Biochemist: The target is [ribosomal protein bS18]-alanine N-acetyltransferase from Hyphomicrobiales: MDNVGTCFSCASKGDIEKILKIMRSGYHECWDKKFFLNSIKNKNSILYILKKRGCVVGFIAGMISEIDCDIVMMVIDIKSRQKGFGSLLLSNTLCALKGMGITNIYLEVAVNNIHAINLYEKIGFRKISTRKSYYKYNETMIDAALYQMANTKN

The starting minibinder is: MKTKFEILAEQAKKAAEEALKKFGPGKLTYGDVEEAADKIAKDGLEFYFVSMQLIMLTRRLGILDDNSDFSQLFEYEKLYGIKFPKQ

The two are predicted to dock like this:
């Protein structure tokens, strides 16, 4: 993992075009610019970015309700993958959420997304349920795993 | 001044409090959440936001069945003409 020249921060308006490009490189269904603008202003949302030498290499989006957060999307730019940036982005996000008093983190992930699952389990997420046929890709139904982590103090 | 999503979060909280009066521990399904969100939301982004708020609130209250089928989600994607985020 190469942390030299990395910067973790809240996204700003100027980051949104790169966030949209990164999201599309992950073959995700697109949310539009309006969604991300609202996420920047909304206290019930987080939108964080990781930069390497000034370039956005990934982002993470989540929703907050009281002391809980659901991570709804985390995407690393395809050219920046397999360099530990996913772990770095997630670890910094958990630290920021802890500072906000968030104590429970949830996420859903397709059961065939092995790289994401391995990352989540390594960080400390544990599977708590399975959602049958949660995702539909073309005509194929894919189960999702619900993961949870307690974001406890040291 | 409250934003649209702050107002929606307050509506979700009220709906979760009402659900607490009706449902025992682990008895609220994801379908019940989605029906409640549909009554509040005006479009698919609002539906997604309210659904997520209700899921988190009702899970913390202990009434949500985390093992319930999410099958209605695809019908709401069709109804609202959107795709929800997936990992």
């Amino acid at each position: 993992m190469d942390n030299v020249g990395t910067c973790f921060s809240c996204a700003s308006k100027g980051d949104i075009e790169k966030i949209l490009k990164i999201m599309r490189s992950g073959y995700h269904e697109c949310w539009d610019k309006k969604f991300f603008l609202n996420s920047i202003k909304n206290k019930n949302s987080i939108l964080y970015i990781l930069k390497k030498r000034g370039c956005v290499v990934g982002f993470i989006a989540g929703m907050i309700s009281e002391i809980d957060c659901d991570i709804v999307m985390m995407v690393i730019d395809i050219k920046s993958r397999q360099k530990g940036f996913g772990s770095l982005l997630l670890s910094n996000t958990l630290c920021a959420l802890k500072g906000m008093g968030i104590t429970n983190i949830y996420l859903e992930v397709a059961v065939n997304n092995i790289h994401a699952i391995n990352l989540y389990e390594k960080i400390g997420f544990r599977k708590i349920s399975t959602r049958k046929s949660y995702y539909k890709y073309n005509e194929t139904m894919i189960d999702a795993a619900l993961y949870q982590m307690a974001n406890t103090k040291n | 001044m409250k934003t649209k999503f702050e107002i929606l979060a307050e509506q979700a909280k009220k709906a979760a409090e009402e659900a607490l009066k009706k449902f025992g521990p682990g008895k609220l399904t994801y379908g019940d959440v989605e029906e409640a969100a549909d009554k509040i939301a005006k479009d698919g982004l609002e539906f997604y936001f309210v659904s997520m708020q209700l899921i988190m609130l009702t899970r913390r209250l202990g009434i949500l069945d985390d093992n319930s089928d999410f099958s209605q989600l695809f019908e709401y994607e069709k109804l609202y003409g959107i795709k929800f985020p997936k990992q």

Structural biologist: Every structure and effect on binding described here comes from computation, not experiment.

Biochemist: Is predicted binding enhanced by the binder mutation Asn67→Tyr?

Structural biologist: No, diminished. This loop residue goes from grazing target Ser129 to packing against it, but the binder shifts and its Pro85 leaves target Trp31 and Met73. The ring may be too bulky here.

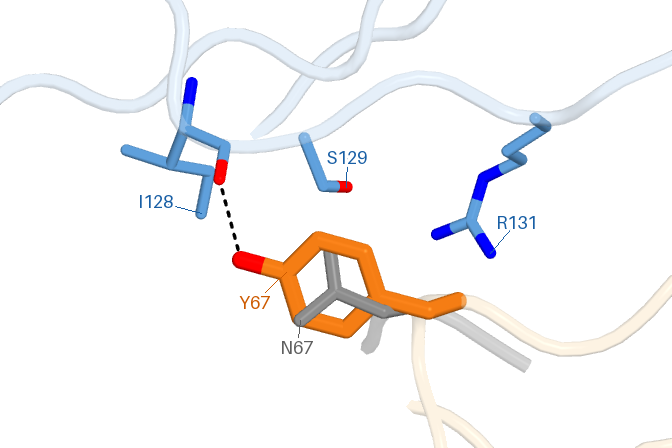
Asn67→Tyr near target Ser129, with the old side chain gray, the new one orange and target residues blue. Each close-up shows one of several predicted models, with close polar atoms joined by dashes; a bond that most other predictions lack is treated as absent in the text.

Biochemist: Is Lys86→Arg expected to raise or reduce affinity?

Structural biologist: It is expected to raise it, and becomes the baseline. In the binder's tail, lysine contacts target Tyr135, while arginine also reaches Tyr134, perhaps because its flat guanidinium suits aromatic rings.

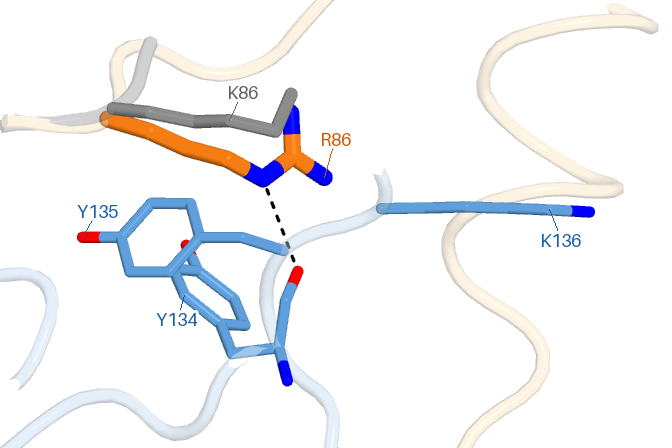
Lys86→Arg beside target Tyr134 and Tyr135.

Biochemist: How does Arg60→Val look for binding?

Structural biologist: Very poor; predicted binding deteriorates sharply. Arginine on helix 3 forms a salt bridge with target Asp68, which valine cannot make. That may be the cause, but the candidate has no reliable modelled pose.

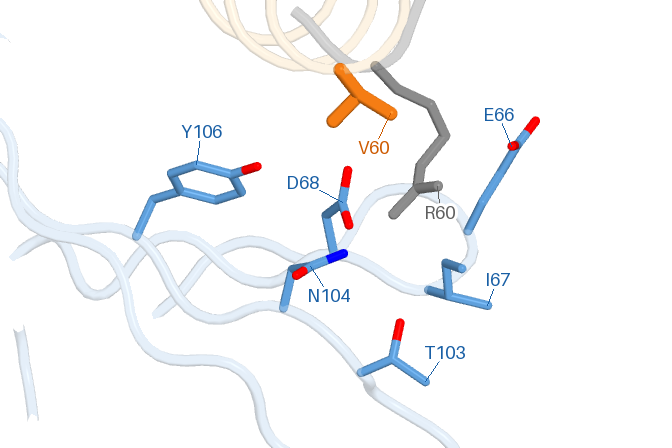
Arg60→Val overlaid on the baseline pose, near target Glu66, Ile67 and Asp68.

Biochemist: The Gln87→Arg candidate and the baseline bind about equally: true or false?

Structural biologist: False; it is predicted to bind worse. The terminal glutamine hydrogen-bonds to target Tyr120, Tyr135 and the backbone of Glu108 and Ala110. Arginine merely rests against Glu108, apparently unable to fit that network.

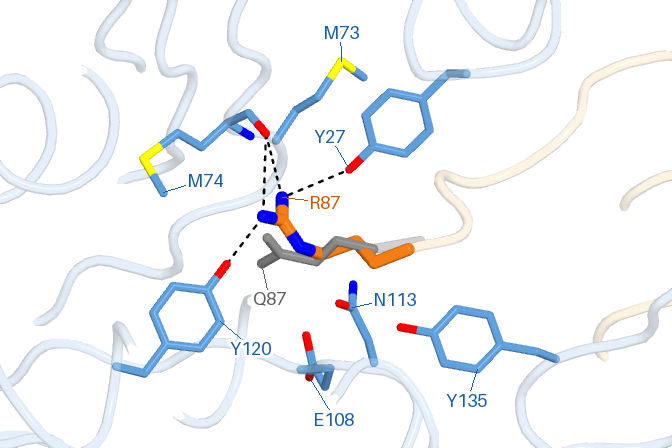
Gln87→Arg among target Glu108, Tyr120 and Tyr135.

Biochemist: Do Glu34→Tyr and Arg86→Ile together enhance binding?

Structural biologist: Yes, in the prediction, and both join the baseline. Neither residue at 34, on helix 2, makes a steady contact here. Ile86 keeps target Tyr134 and Tyr135 and adds Glu108, Val109 and Ala110. Broader packing may help, though neither mutation is tested alone.

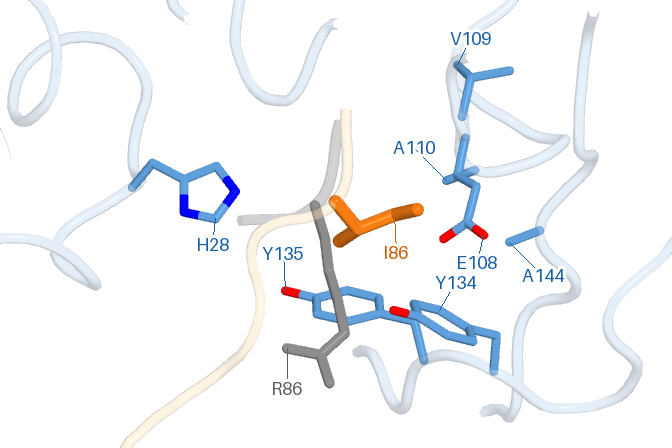
Arg86→Ile among target Glu108, Val109, Ala110 and Tyr134.

Biochemist: Should Asp66→Leu strengthen or weaken affinity?

Structural biologist: It is expected to strengthen it, and is carried forward. This loop position loses a backbone hydrogen bond to target Ser129 but still touches Leu146, plausibly a better partner for leucine than for a carboxylate. Binder Arg59 also gains a salt bridge with target Asp70.

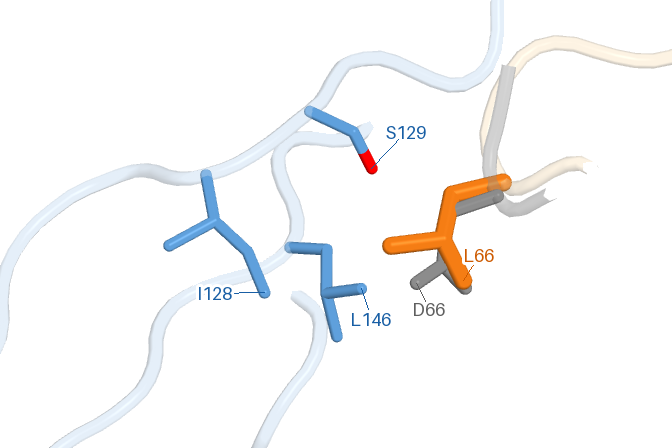
Asp66→Leu beside target Ser129 and Leu146.

Biochemist: How does Phe70→Ser with Ile86→Arg look?

Structural biologist: Unremarkable, with predicted binding unchanged, so the baseline stays. Loop residue 70 trades its ring for hydrogen bonds to target Arg131 and Lys132. Arg86 contacts target Tyr134 and Tyr135 but abandons the Glu108–Ala110 strand. Gains and losses may cancel.

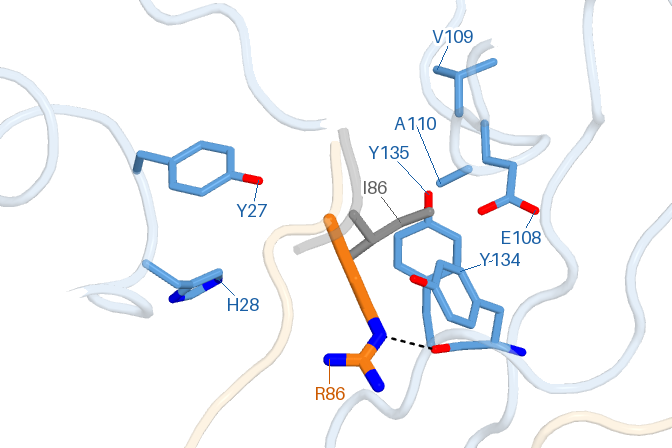
Ile86→Arg near target Glu108, Tyr134 and Tyr135.

Biochemist: Gly44→Asp binds about as well as the baseline: true or false?

Structural biologist: True, as modelled, so it is not kept. Glycine on helix 3 only brushes target Phe35. Aspartate packs there and forms a salt bridge with target Lys34, but repulsion from neighbouring Asp32 may offset that.

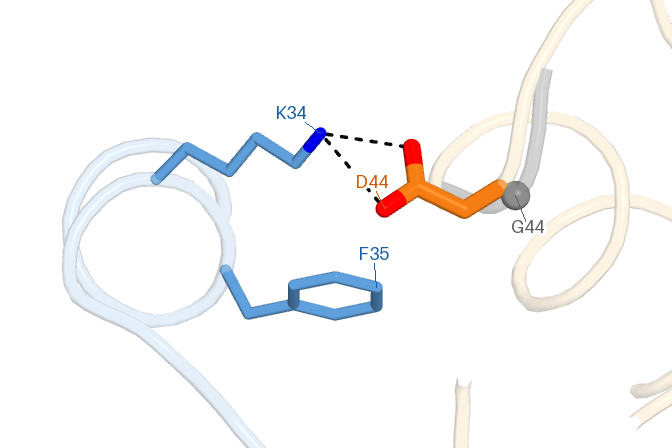
Gly44→Asp beside target Lys34 and Phe35.

Biochemist: Is binding enhanced by Phe70→Gly?

Structural biologist: No, computed binding is essentially unaltered. Packing against target Arg131, Lys132 and Tyr134 fades, while binder Phe74 picks up target Tyr135 and Met141, possibly compensating.

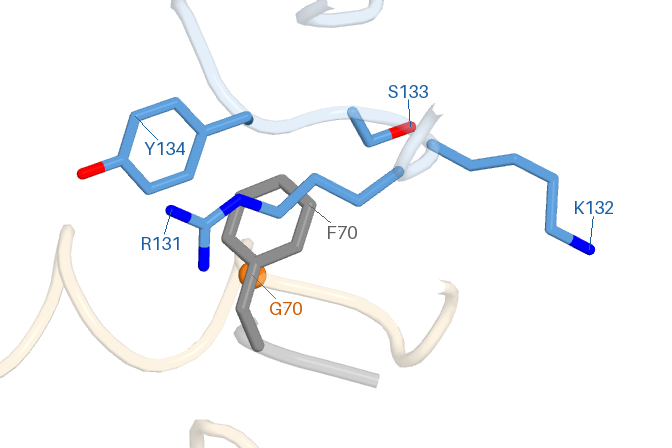
Phe70→Gly near target Arg131, Lys132 and Tyr134.

Biochemist: Is Leu45→His with Arg60→Val affinity-enhancing or affinity-reducing?

Structural biologist: Expected to be reducing. On helix 3, His45 keeps target Lys34 and Phe35, loses Asn38 and hydrogen-bonds to Asp32. Val60 forfeits salt bridges to target Glu66 and Asp68, a likely cost given its earlier result alone.

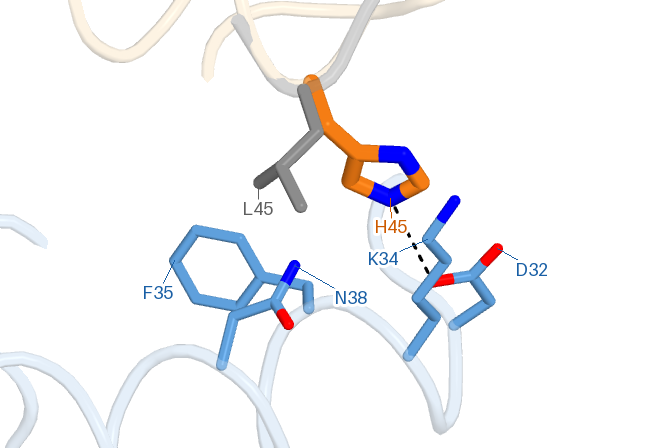
Leu45→His among target Asp32, Lys34, Phe35 and Asn38.

Biochemist: How does Ile86→Leu look?

Structural biologist: Unremarkable; predicted binding holds level. Leucine keeps target Glu108, Val109 and Ala110 and exchanges Tyr134 for Ala144, so either aliphatic shape seems to fit.

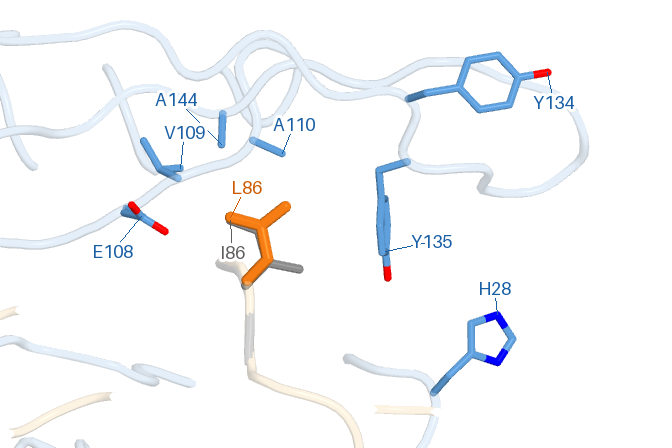
Ile86→Leu near target Val109, Tyr134 and Ala144.

Biochemist: Leu66→Glu roughly matches the baseline: true or false?

Structural biologist: False; modelled binding is worse. Glutamate gains a salt bridge with target Arg131 but gives up Leu146, suggesting that nonpolar packing is worth more here than a charge pair.

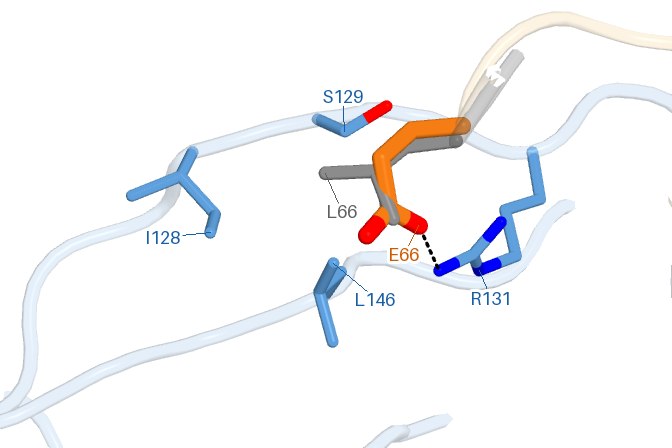
Leu66→Glu near target Arg131 and Leu146.

Biochemist: Do Met56→Tyr and Leu66→Ser enhance binding?

Structural biologist: No, predicted binding is greatly diminished. Met56 on helix 3 lies across target Met63–Ser65 and Asp68–Asp70. Tyrosine keeps only Ser65 and Asp70, hydrogen-bonding to the latter, and Ser66 loses target Leu146. A rigid ring may fit less well than flexible methionine, but either mutation could be responsible.

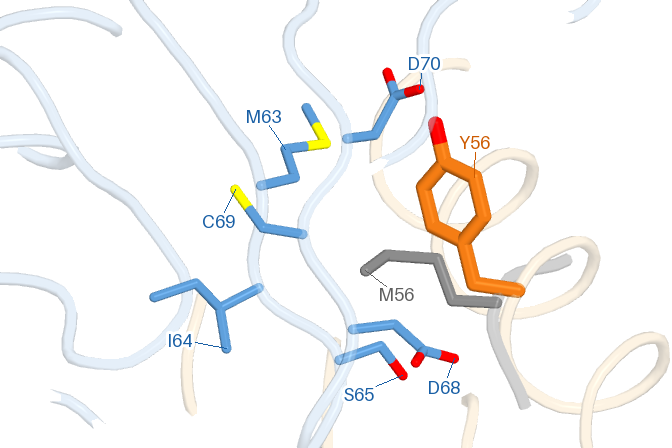
Met56→Tyr against target Met63, Ser65 and Asp70.

Biochemist: Would Leu66→Ala with Phe84→Arg raise or lower affinity?

Structural biologist: The pair is expected to lower it. In the tail, Arg84 hydrogen-bonds to target Tyr134, which phenylalanine hardly reaches. Ala66, however, loses target Leu146, which may outweigh that gain.

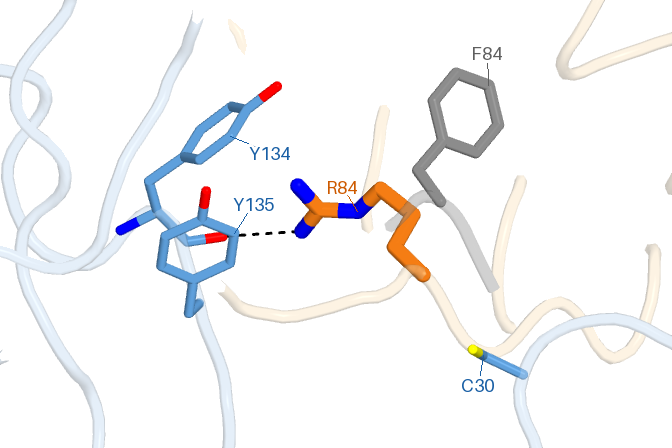
Phe84→Arg near target Cys30, Tyr134 and Tyr135.

Biochemist: How does Phe70→Glu look?

Structural biologist: Neutral, with computed binding unchanged. Glutamate still packs against target Arg131 and Tyr134, adding a salt bridge to Arg131 and a backbone hydrogen bond to Lys132. This position seems to accept very different chemistries.

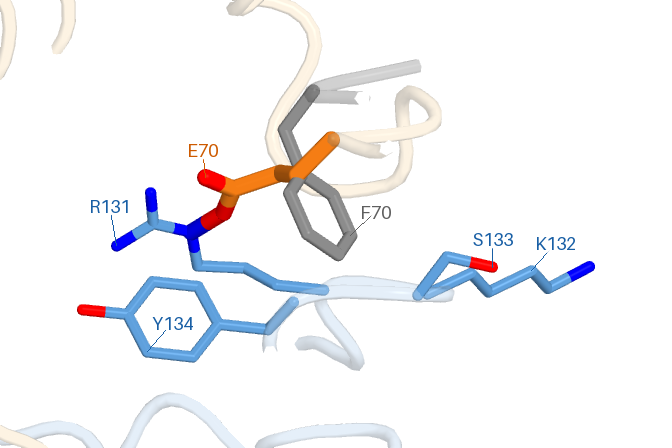
Phe70→Glu beside target Arg131, Lys132 and Tyr134.

Biochemist: Asn67→Asp with Phe74→Leu binds much like the baseline: true or false?

Structural biologist: True, by prediction. Asp67 turns a glancing contact with target Ser129 into a hydrogen bond, while Leu74 on helix 4 largely withdraws from target Tyr134. The effects may balance, or both be small.

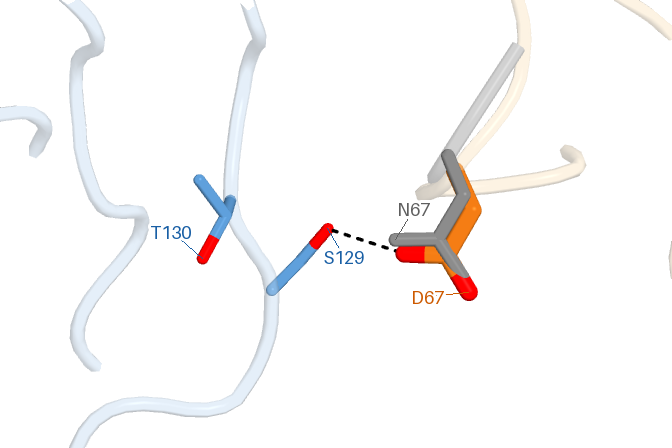
Asn67→Asp beside target Ser129 and Thr130.

Biochemist: Is binding enhanced by Phe74→Tyr?

Structural biologist: No, essentially unaltered in the model. Packing against target Tyr134 gives way to hydrogen bonds with the Ser133 and Tyr134 backbone and contact with Met141. Binder Ile86 meanwhile leaves the target's Glu108–Ala110 strand, perhaps cancelling any benefit.

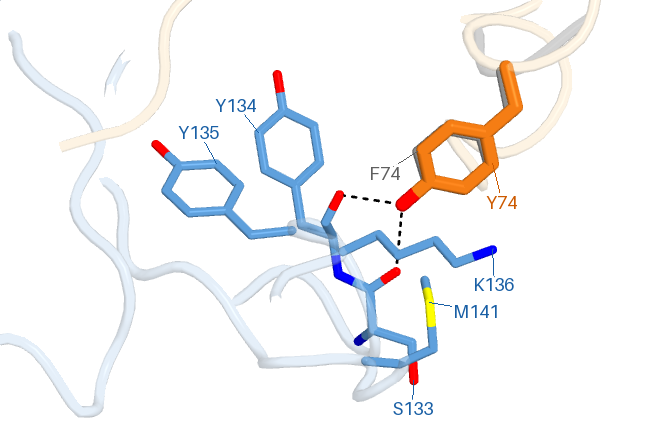
Phe74→Tyr near target Ser133, Tyr134 and Met141.

Biochemist: Are Gly44→Ile and Leu57→Phe together affinity-enhancing or affinity-reducing?

Structural biologist: Expected to be reducing. Both firm up faint helix 3 contacts, Ile44 with target Phe35 and Phe57 with target Glu66. The tail loses contacts with target Cys30 and Ala110, but these changes do not clearly explain the decline.

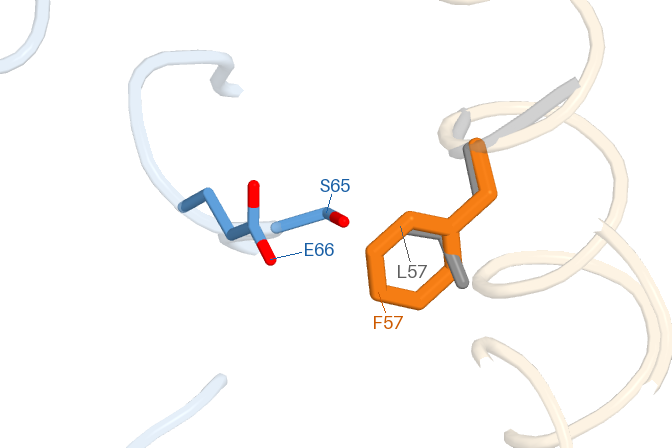
Leu57→Phe beside target Ser65 and Glu66.

Biochemist: Which candidate ranks best overall?

Structural biologist: The one carrying Glu34→Tyr, Asp66→Leu and Lys86→Ile. It is predicted to bind far better than the start, with a confidently modelled interface in which Tyr34 hydrogen-bonds to target Arg131.

Its sequence is: MKTKFEILAEQAKKAAEEALKKFGPGKLTYGDVYEAADKIAKDGLEFYFVSMQLIMLTRRLGILDLNSDFSQLFEYEKLYGIKFPIQ

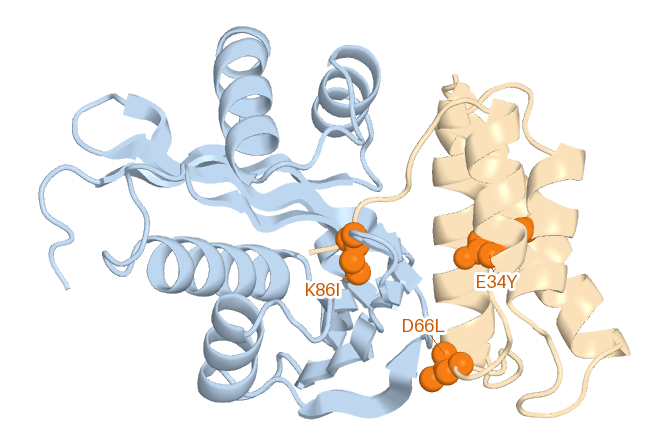
The final complex, with the target pale blue, the binder pale orange and side chains differing from the start as orange spheres.

Biochemist: What does this target want from a binder?

Structural biologist: The predictions favor a helix 3 that covers target Met63 with Tyr48, Phe49, Met52 and Met56, and presents positive charges to the adjacent acids: Arg59 to target Asp70, and Arg60 to target Glu66 and Asp68. They also favor nonpolar leucine at binder position 66 against target Leu146, isoleucine or leucine at 86 along the target's Glu108–Ala110 strand, and glutamine at 87 hydrogen-bonding to target Tyr120.

Binder position 70 is permissive, and extra polar contacts there or at 44 or 74 bring no predicted gain. The predictions argue against valine at 60, acids at 66, tyrosine at 67 and arginine at 87. Small residues at 66, tyrosine at 56 and bulky hydrophobic residues at 44 and 57 also look unfavorable, though only on evidence from paired mutations.